# Redesigning a Minibinder for Phthioceranic/hydroxyphthioceranic Acid Synthase

The target is phthioceranic/hydroxyphthioceranic acid synthase from *Mycobacterium*.

Target sequence: MQRSERSQLRAELAELPLDEWPTRLRRLISEQVSLILRRTIDPDRPLTDYGLDSLGNLELRTRIETETGIRISSTDITTVRGLADHLCKKLAPAEDAPATM

Starting binder: SSRFKERFERVFRERLRLAEDGSQEEKLEIVQQFKDVLFEVGDDFLDLIKSAIEELEDFVEDSEEAREIRQAVRERVREVRRRQ

In silico complex, binder last:
């Protein structure tokens, strides 16, 4: 079950341009957050402002690990946008050379 | 409340399931995660968290890091109980 879901996310991302990955990951994170907090949240507002406590933080990290295979620390749970960018960096193909621009 | 207990137990079992085939380092990270929860809960859930952490001790091989976490947990439990 979990491995099937990870494969599905990877397949979806592979069909998207890399610059659309943060938007797709924000949607994933927002869905998981909605299951925990039962409300829609501003992607730029700290999740702790919505009352996300330590159990909720752990619950979100657990759901994210199940969906992505990426283990994240409690301090990575900032905003939906920040977490999406973090996951994007971890899921994107590795690049050794920095962008010239 | 009983909702906290149900949420906690669900997350706890899922974390253990996710780490079943994991390394010692991965298992220690789970212990640390539940230590963080313990440090935030009030007196109402202390026994629940203590019991979960005791179960985690069988999950993790003995090591200096594991002993440090256990000591921190025992200190926290003593601190909370002093207030009672």
């Amino acid at each position: 079950m979990q491995r099937s879901e990870r494969s599905q996310l990877r397949a979806e991302l592979a069909e998207l341009p890399l610059d659309e990955w943060p938007t797709r990951l924000r949607r994933l994170i927002s869905e998981q957050v909605s299951l925990i907090l039962r409300r829609t949240i501003d992607p730029d507002r700290p999740l702790t402002d919505y009352g996300l406590d330590s159990l909720g933080n752990l619950e979100l990290r657990t759901r994210i690990e199940t969906e992505t295979g990426i283990r994240i620390s409690s301090t990575d749970i900032t905003t939906v946008r920040g977490l999406a960018d973090h996951l994007c960096k971890k899921l994107a193909p590795a690049e050794d050379a920095p962008a010239t621009m | 409340s009983s909702r906290f207990k149900e949420r906690f137990e669900r997350v706890f079992r899922e974390r253990l399931r996710l780490a079943e085939d994991g390394s010692q380092e991965e298992k220690l990270e789970i212990v640390q995660q539940f230590k963080d929860v313990l440090f935030e809960v009030g007196d109402d859930f202390l026994d629940l968290i203590k019991s979960a952490i005791e179960e985690l001790e069988d999950f993790v091989e003995d090591s200096e890091e594991a002993r440090e976490i256990r000591q921190a947990v025992r200190e926290r439990v003593r601190e909370v109980r002093r207030r009672q």

Nothing here has been measured in a laboratory: the structures are computed models, and each effect is called from a structure prediction model's own rating of the interface.

## 1. Val11Phe with Arg15Gly

The starting design serves as the first template. Both mutations fall on helix 1 of the binder. Val11 packs against the target's Leu55, Leu58 and Glu59. Arg15 lies on Leu58 and Thr62, hydrogen-bonds to Thr62 and forms a salt bridge with Glu65.

For the Val11Phe/Arg15Gly mutant, predicted target binding is diminished, so the template stands. Phe11 now rests on Glu59 and Thr62, while Gly15 touches nothing steadily. Glycine has no side chain with which to replace arginine's contacts, which probably contributes, though the pair cannot be separated. New contacts from the binder's Leu18 and Glu29 do not compensate.

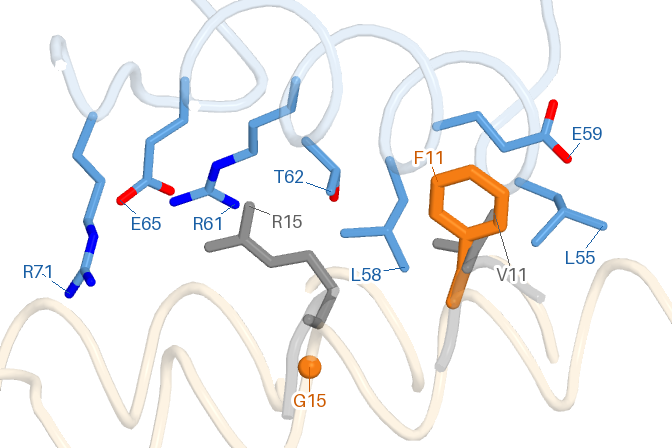
Val11Phe and Arg15Gly beside target residues Leu55, Leu58, Glu59, Thr62 and Glu65, with old side chains gray, new ones orange and the target's residues blue. These views use one predicted model apiece and draw its polar contacts as dashes; the discussion ignores those that don't recur across predictions.

## 2. Ile30Val

Ile30 sits on helix 2 of the binder and has no steady contact with the target. The mutation trims it to valine, a slightly smaller hydrophobic residue.

To sum up Ile30Val in a word, the prediction is "better", and the mutation is carried into the template. Val30 does not touch the target either, so the contacts offer no explanation. Any benefit would have to be indirect, perhaps through packing within the binder.

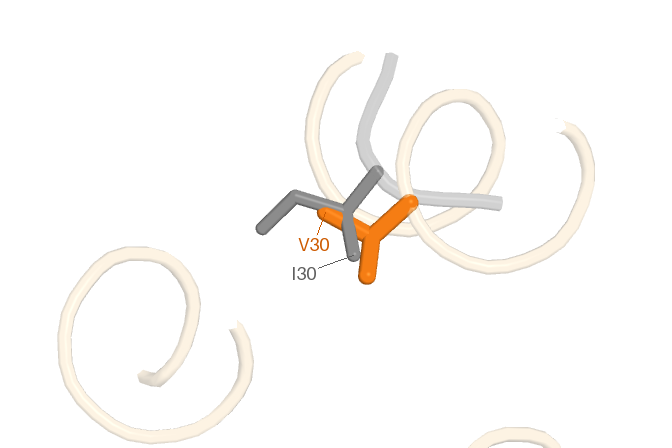
Ile30Val on helix 2, with no target residue close enough to be drawn.

## 3. Arg17Thr

Arg17, on helix 1, lies at the margin of the interface, only grazing the target's Ser4 and Thr66. Threonine is shorter and uncharged.

Logged against the template, Arg17Thr is predicted to be equivalent, and it is not carried forward. Thr17 reaches no target residue, and the neighboring Glu14 of the binder loses its hydrogen bond to Thr66. The likely reading is that so slight a contact contributes little.

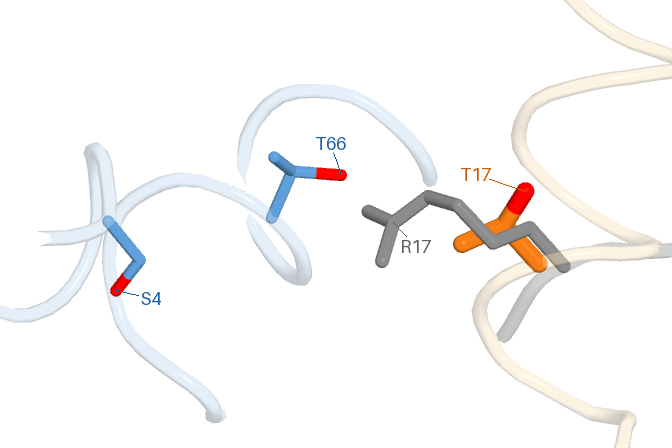
Arg17Thr near target residues Ser4 and Thr66.

## 4. Arg7Tyr with Phe34Met

Arg7 on helix 1 packs against the target's Leu55 and Glu59 and forms a salt bridge with Glu59. Phe34 on helix 2 packs on Leu58. This variant replaces both at once.

The entry for Arg7Tyr/Phe34Met reads: relative to the template, predicted binding deteriorates badly. The template is kept. The model no longer places the binder with confidence, so no new contacts can be read. Tyrosine lacks the positive charge that pairs with Glu59, a plausible part of the loss, but the share due to Phe34Met is unknown.

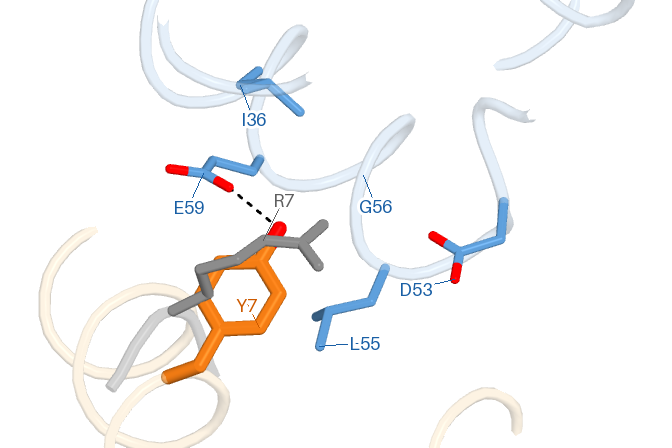
Arg7Tyr near target residues Ile36, Asp53, Leu55, Gly56 and Glu59.

## 5. Arg7Trp with Arg17His

Position 7 changes again, this time to tryptophan, removing the same packing on Leu55 and Glu59 and the same salt bridge. Arg17, with its faint contacts to Ser4 and Thr66, becomes histidine.

Honestly, the Arg7Trp/Arg17His mutant looks like a large step backward in the predictions, and the template does not change. Once more the binding pose is too uncertain to interpret. Since Arg17Thr alone costs little, position 7 is the likelier source of the trouble; losing its charge opposite Glu59 would fit, although Arg17His is never tested by itself.

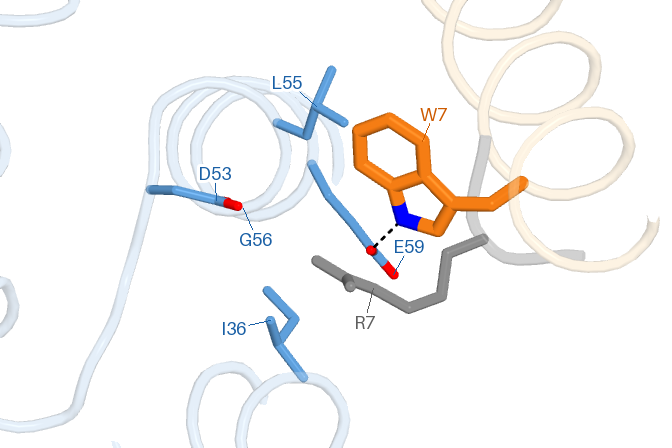
Arg7Trp near target residues Ile36, Asp53, Leu55, Gly56 and Glu59.

## 6. Arg10Tyr

Arg10 on helix 1 sits close to the target's Arg63, a pairing of like charges. Tyrosine removes the binder's charge and brings an aromatic ring.

For the Arg10Tyr mutant, target binding is predicted to be preserved, without a gain that would alter the template. Tyr10 packs on Arg63, while the binder's Glu26 loses its packing on Arg71. Relieving the like charges might be expected to help, but any such benefit appears too small to show or is offset elsewhere.

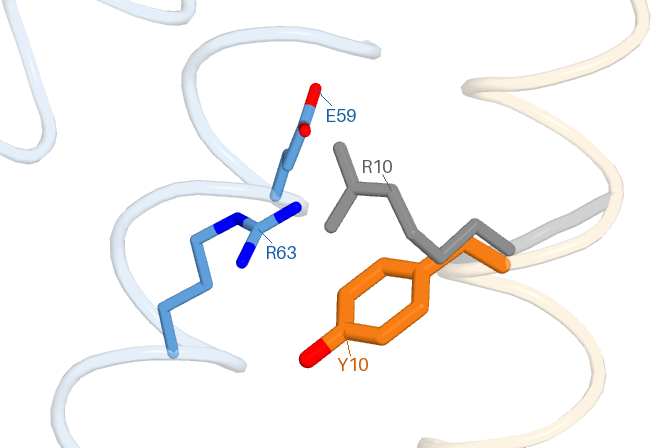
Arg10Tyr near target residues Glu59 and Arg63.

## 7. Asp58Glu

Asp58 belongs to helix 3 of the binder and makes no steady contact with the target. Glutamate keeps the negative charge on a longer side chain.

In a word, Asp58Glu is predicted to be neutral, and the template remains as before. Glu58 does not reach the target either. A conservative change away from the interface would be expected to matter little.

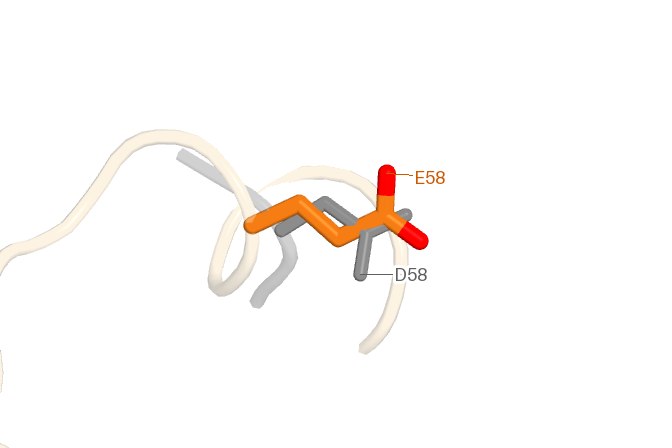
Asp58Glu on helix 3, with no target residue close enough to be drawn.

## 8. Phe8Met

Phe8 on helix 1 packs against the target's Leu55. Methionine is also hydrophobic, but flexible and not aromatic.

Logged against the template, Phe8Met is predicted to be worse, so phenylalanine stays. Met8 still packs on Leu55, but the binder's Phe34 loses its contact with Leu58. Methionine may be a poorer substitute for the rigid ring, with the effect reaching neighboring hydrophobic contacts.

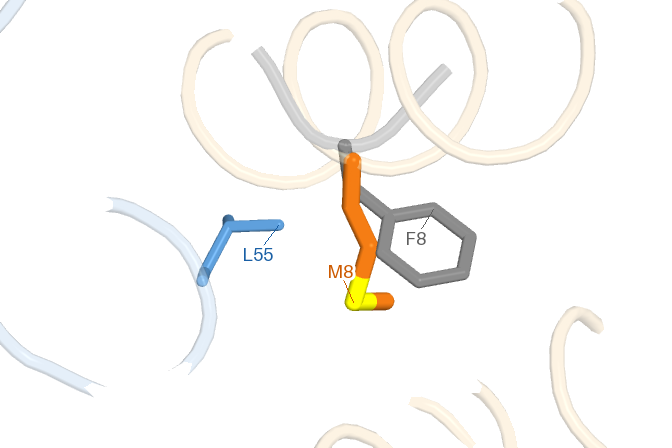
Phe8Met against target residue Leu55.

## 9. Arg3Tyr with Arg7His

Arg3, near the start of helix 1, hydrogen-bonds to the backbone of the target's Ile36 and packs on Arg38 despite their like charges. Arg7 has its packing on Leu55 and Glu59 and its salt bridge with Glu59. Both change here.

The entry for Arg3Tyr/Arg7His: relative to the template, binding is predicted to deteriorate sharply, and neither mutation is kept. Tyr3 only brushes Arg38. His7 retains packing and a hydrogen bond with Glu59 but loses Leu55 and the salt bridge. Histidine is usually less positively charged than arginine, which may weaken the pairing, though Arg3Tyr could share the blame.

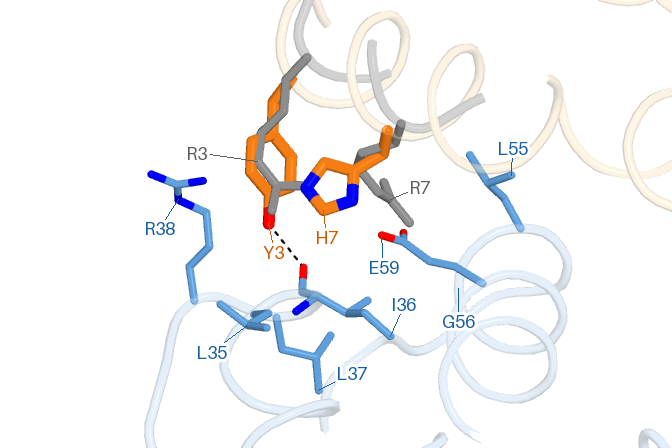
Arg3Tyr and Arg7His near target residues Ile36, Arg38, Leu55 and Glu59.

## 10. Val11Arg with Leu18Lys

Two hydrophobic residues of helix 1 become positively charged. Val11 packs on the target's Leu55, Leu58 and Glu59; Leu18 packs on Glu65.

Honestly, the Val11Arg/Leu18Lys mutant looks like a major step backward by prediction, and the template is retained. No trustworthy pose remains from which to read contacts. Placing a charge where valine meets two leucines is probably unfavorable, even with acidic residues nearby, but the two mutations are not isolated.

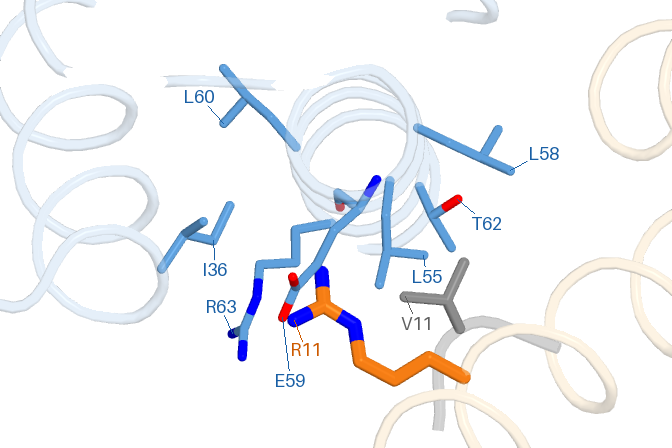
Val11Arg, with the variant laid onto the earlier design's pose, near target residues Leu55, Leu58, Glu59 and Thr62.

## 11. Glu14Thr with Glu26Arg

Glu14 on helix 1 packs on the target's Thr62 and hydrogen-bonds to Thr66. Glu26 on helix 2 packs on Arg71 and forms a salt bridge with it. The variant replaces the first with threonine and the second with arginine.

For the Glu14Thr/Glu26Arg mutant, predicted target binding is enhanced, and both mutations enter the template. Thr14 keeps its packing on Thr62 but loses the Thr66 bond. Arg26 still packs on Arg71, now with like charges close together. These contacts do not explain the gain, and neither mutation can claim it.

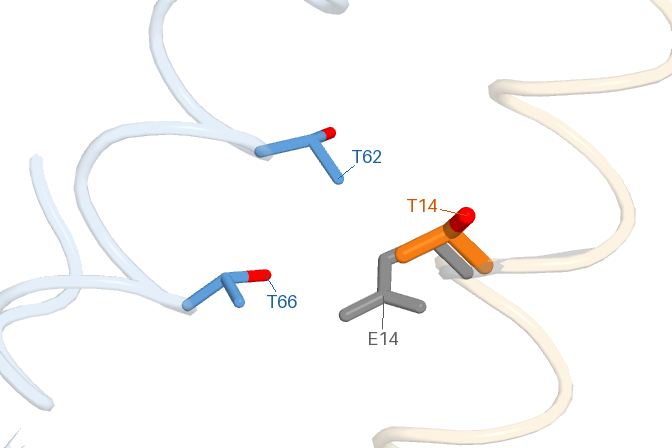
Glu14Thr near target residues Thr62 and Thr66.

## 12. Ala19Met with Arg26Glu

Ala19 on helix 1 has no steady target contact. Arg26, newly introduced, packs on the target's Arg71 with an unfavorable like charge; this variant returns it to glutamate while making position 19 methionine.

Summed up in a word, Ala19Met/Arg26Glu is predicted to be "better", and both mutations are carried forward. Glu26 regains the salt bridge with Arg71, and the binder's Glu29 gains one with Arg61. Met19 touches nothing on the target. Restoring opposite charges plausibly helps, but a contribution from Ala19Met cannot be excluded. Some contacts are lost, including Phe8 on Leu55.

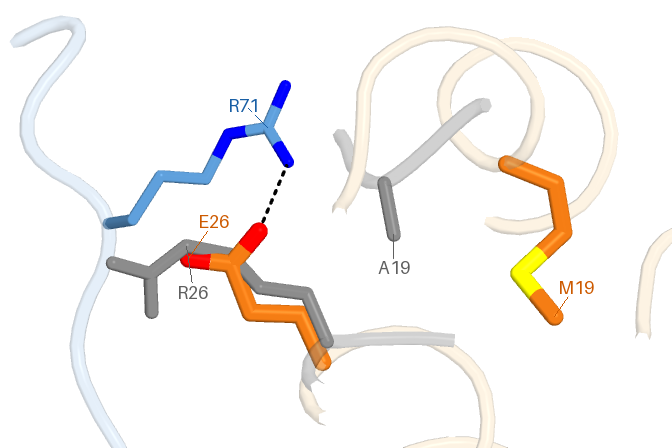
Ala19Met and Arg26Glu near target residue Arg71, with the old binder laid onto the new pose.

## 13. Val11Phe with Leu18Gln

In the current template, Val11 packs on the target's Leu58 and Glu59, and Leu18 makes only marginal contact with Thr66 and Arg71. The variant enlarges the first and makes the second polar.

Logged against the template, Val11Phe/Leu18Gln is predicted to be far worse, and it is set aside. Phe11 actually touches more: Leu55, Leu58, Glu59 and Thr62. Gln18 touches nothing steadily. The whole pose shifts, and Arg7 loses its packing on Glu59. The larger ring may not fit without displacing its neighbors, though Leu18Gln may also contribute.

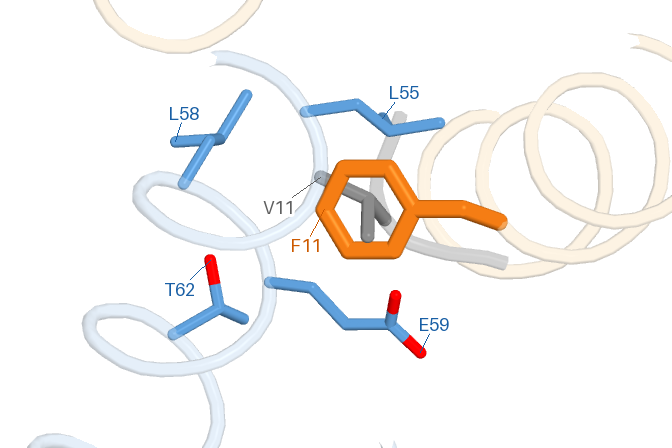
Val11Phe near target residues Leu55, Leu58, Glu59 and Thr62.

## 14. Arg15Gln with Val41Ala

Arg15 packs on and hydrogen-bonds to the target's Thr62, forms a salt bridge with Glu65 and lies near the like-charged Arg61. Val41, on helix 2, has no steady target contact. They become glutamine and alanine.

The entry for Arg15Gln/Val41Ala: relative to the template, binding is predicted to persist unchanged, and the template does too. Gln15 keeps its packing and hydrogen bond at Thr62 and adds a hydrogen bond to Glu65; Ala41 remains out of contact. A polar, neutral side chain apparently can serve here, giving up the salt bridge but also the like charge near Arg61.

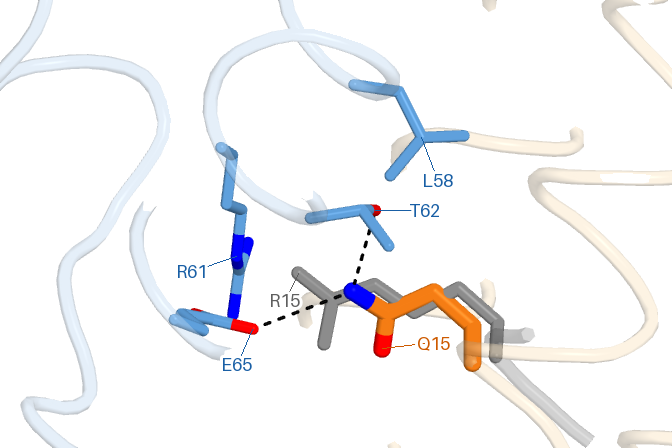
Arg15Gln near target residues Leu58, Arg61, Thr62 and Glu65.

## 15. Glu29Asp

Glu29 on helix 2 forms a salt bridge with the target's Arg61, packs on Ser73 and hydrogen-bonds to Ser73 and Ser74. Aspartate carries the same charge on a shorter side chain.

Honestly, the Glu29Asp mutant looks like a wash in the predictions, and glutamate stays in the template. Asp29 keeps the salt bridge with Arg61 but loses the serine contacts. The retained charge pairing may matter more than those contacts.

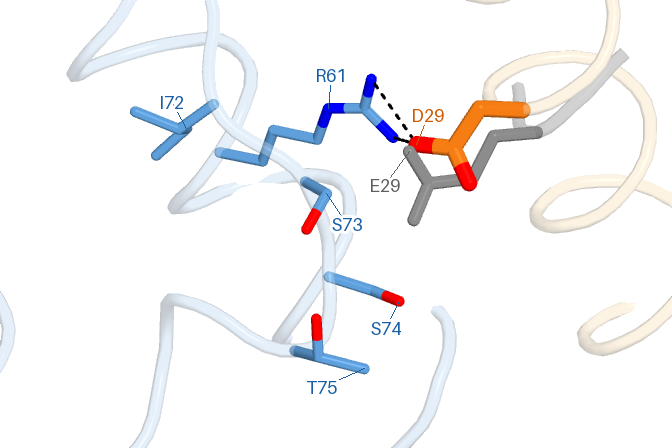
Glu29Asp near target residues Arg61, Ser73 and Ser74.

## 16. Glu40Asp

Glu40 on helix 2 packs on the target's Ser54 and hydrogen-bonds to both its side chain and its backbone, with the like-charged Asp53 nearby. The mutation again shortens an acid.

For the Glu40Asp mutant, predicted target binding is diminished, and the template is unchanged. Asp40 keeps its packing and both kinds of hydrogen bond with Ser54. Glu29 loses contacts with Ser73 and Ser74, but Glu29Asp sheds similar ones at little cost. The contacts therefore leave this result unexplained.

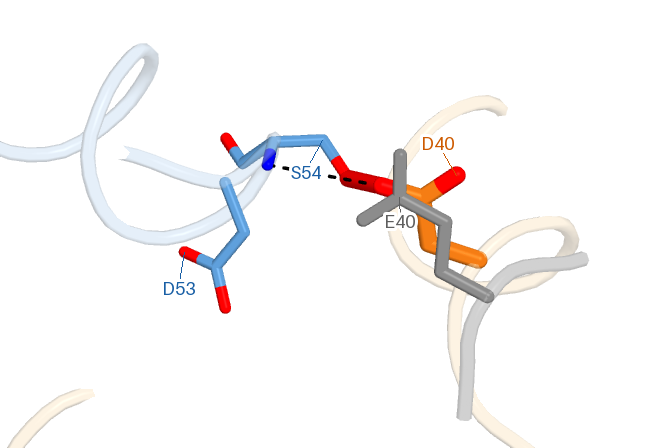
Glu40Asp near target residues Asp53 and Ser54.

## 17. Arg15Gln

This variant makes the glutamine mutation without Val41Ala. The arginine it replaces has its packing and hydrogen bond at Thr62, its salt bridge with Glu65 and its like-charged neighbor Arg61.

In a word, Arg15Gln is predicted to be neutral, and arginine remains in the template. Gln15 again packs on Thr62 and hydrogen-bonds to Thr62 and Glu65. The agreement with the earlier pair suggests that Val41Ala has little effect of its own.

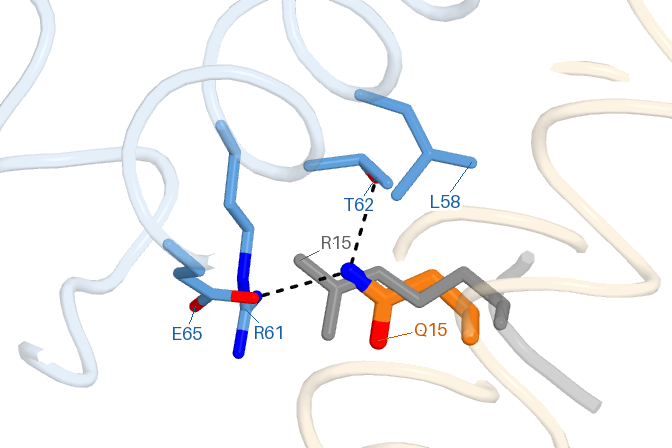
Arg15Gln alone near target residues Leu58, Arg61, Thr62 and Glu65.

## 18. Arg15Lys

Lysine preserves the positive charge at position 15 but not arginine's broader hydrogen-bonding group. The contacts at stake are the same: Thr62, Glu65 and nearby Arg61.

Logged against the template, Arg15Lys is predicted to be far worse, and it is not adopted. Lys15 keeps its packing on Thr62 and the salt bridge with Glu65, but loses the hydrogen bond to Thr62. Glu29 also loses its salt bridge with Arg61. Glutamine, which keeps the Thr62 bond, is tolerated, so that bond may matter more here than charge.

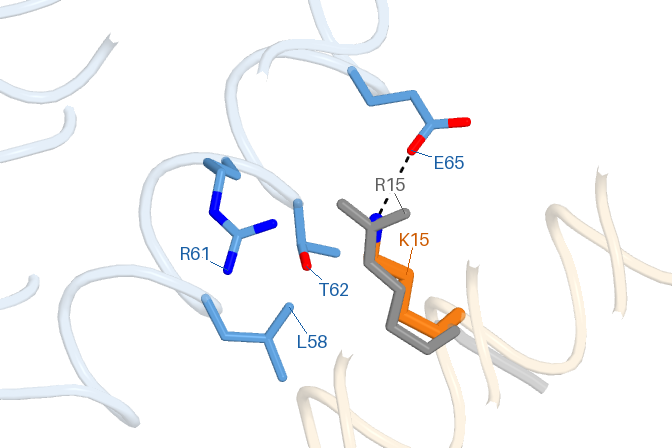
Arg15Lys near target residues Leu58, Arg61, Thr62 and Glu65.

## The Overall Best Design

The best design is the template established by Ala19Met/Arg26Glu. It differs from the start by Glu14Thr, Ala19Met and Ile30Val, position 26 having returned to glutamate, and its predicted binding is far better than the starting design's.

Final binder: SSRFKERFERVFRTRLRLMEDGSQEEKLEVVQQFKDVLFEVGDDFLDLIKSAIEELEDFVEDSEEAREIRQAVRERVREVRRRQ

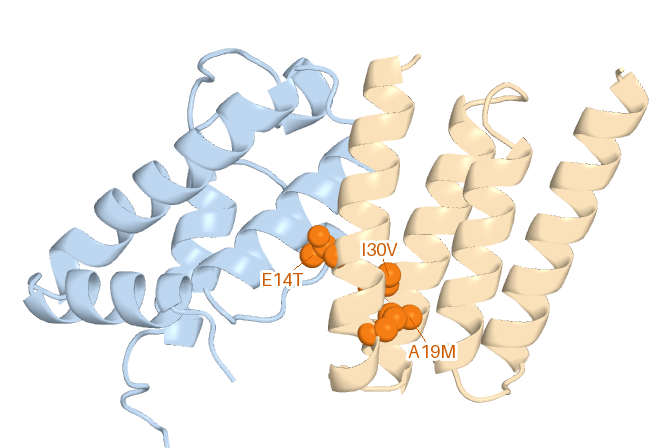
The whole final complex, with the target pale blue, the binder pale orange and side chains that differ from the start shown as orange spheres.

## What This Target Wants from a Binder

The predictions favor a binder whose two helices match a mixed surface. Around the target's Leu55 and Leu58, they favor hydrophobic side chains: Phe4, Val11, Phe34 and Val37 make these contacts in the final model. Position 11 seems to want something compact, since phenylalanine and arginine both fare worse, though always alongside another mutation. Phe8 is better left aromatic than changed to methionine, even though its Leu55 contact is absent from the final model.

Opposite Glu59, arginine at position 7 is the favored choice; tyrosine, tryptophan and histidine all accompany large predicted losses, each with a partner mutation. Position 15 needs a side chain that hydrogen-bonds to Thr62: arginine or glutamine serves, lysine does not, and glycine does poorly in a pair.

The target's Arg61 and Arg71 call for acids. Glutamate or aspartate suits position 29, and glutamate suits position 26, although arginine there appears once in an improved pair. At position 40, glutamate is preferred over aspartate for reasons the contacts do not reveal.

Avoid, then, placing charge among the leucines, adding bulk at position 11 or removing the arginine at position 7. Positions without target contact still deserve attention: Ile30Val is predicted to help without touching the target at all.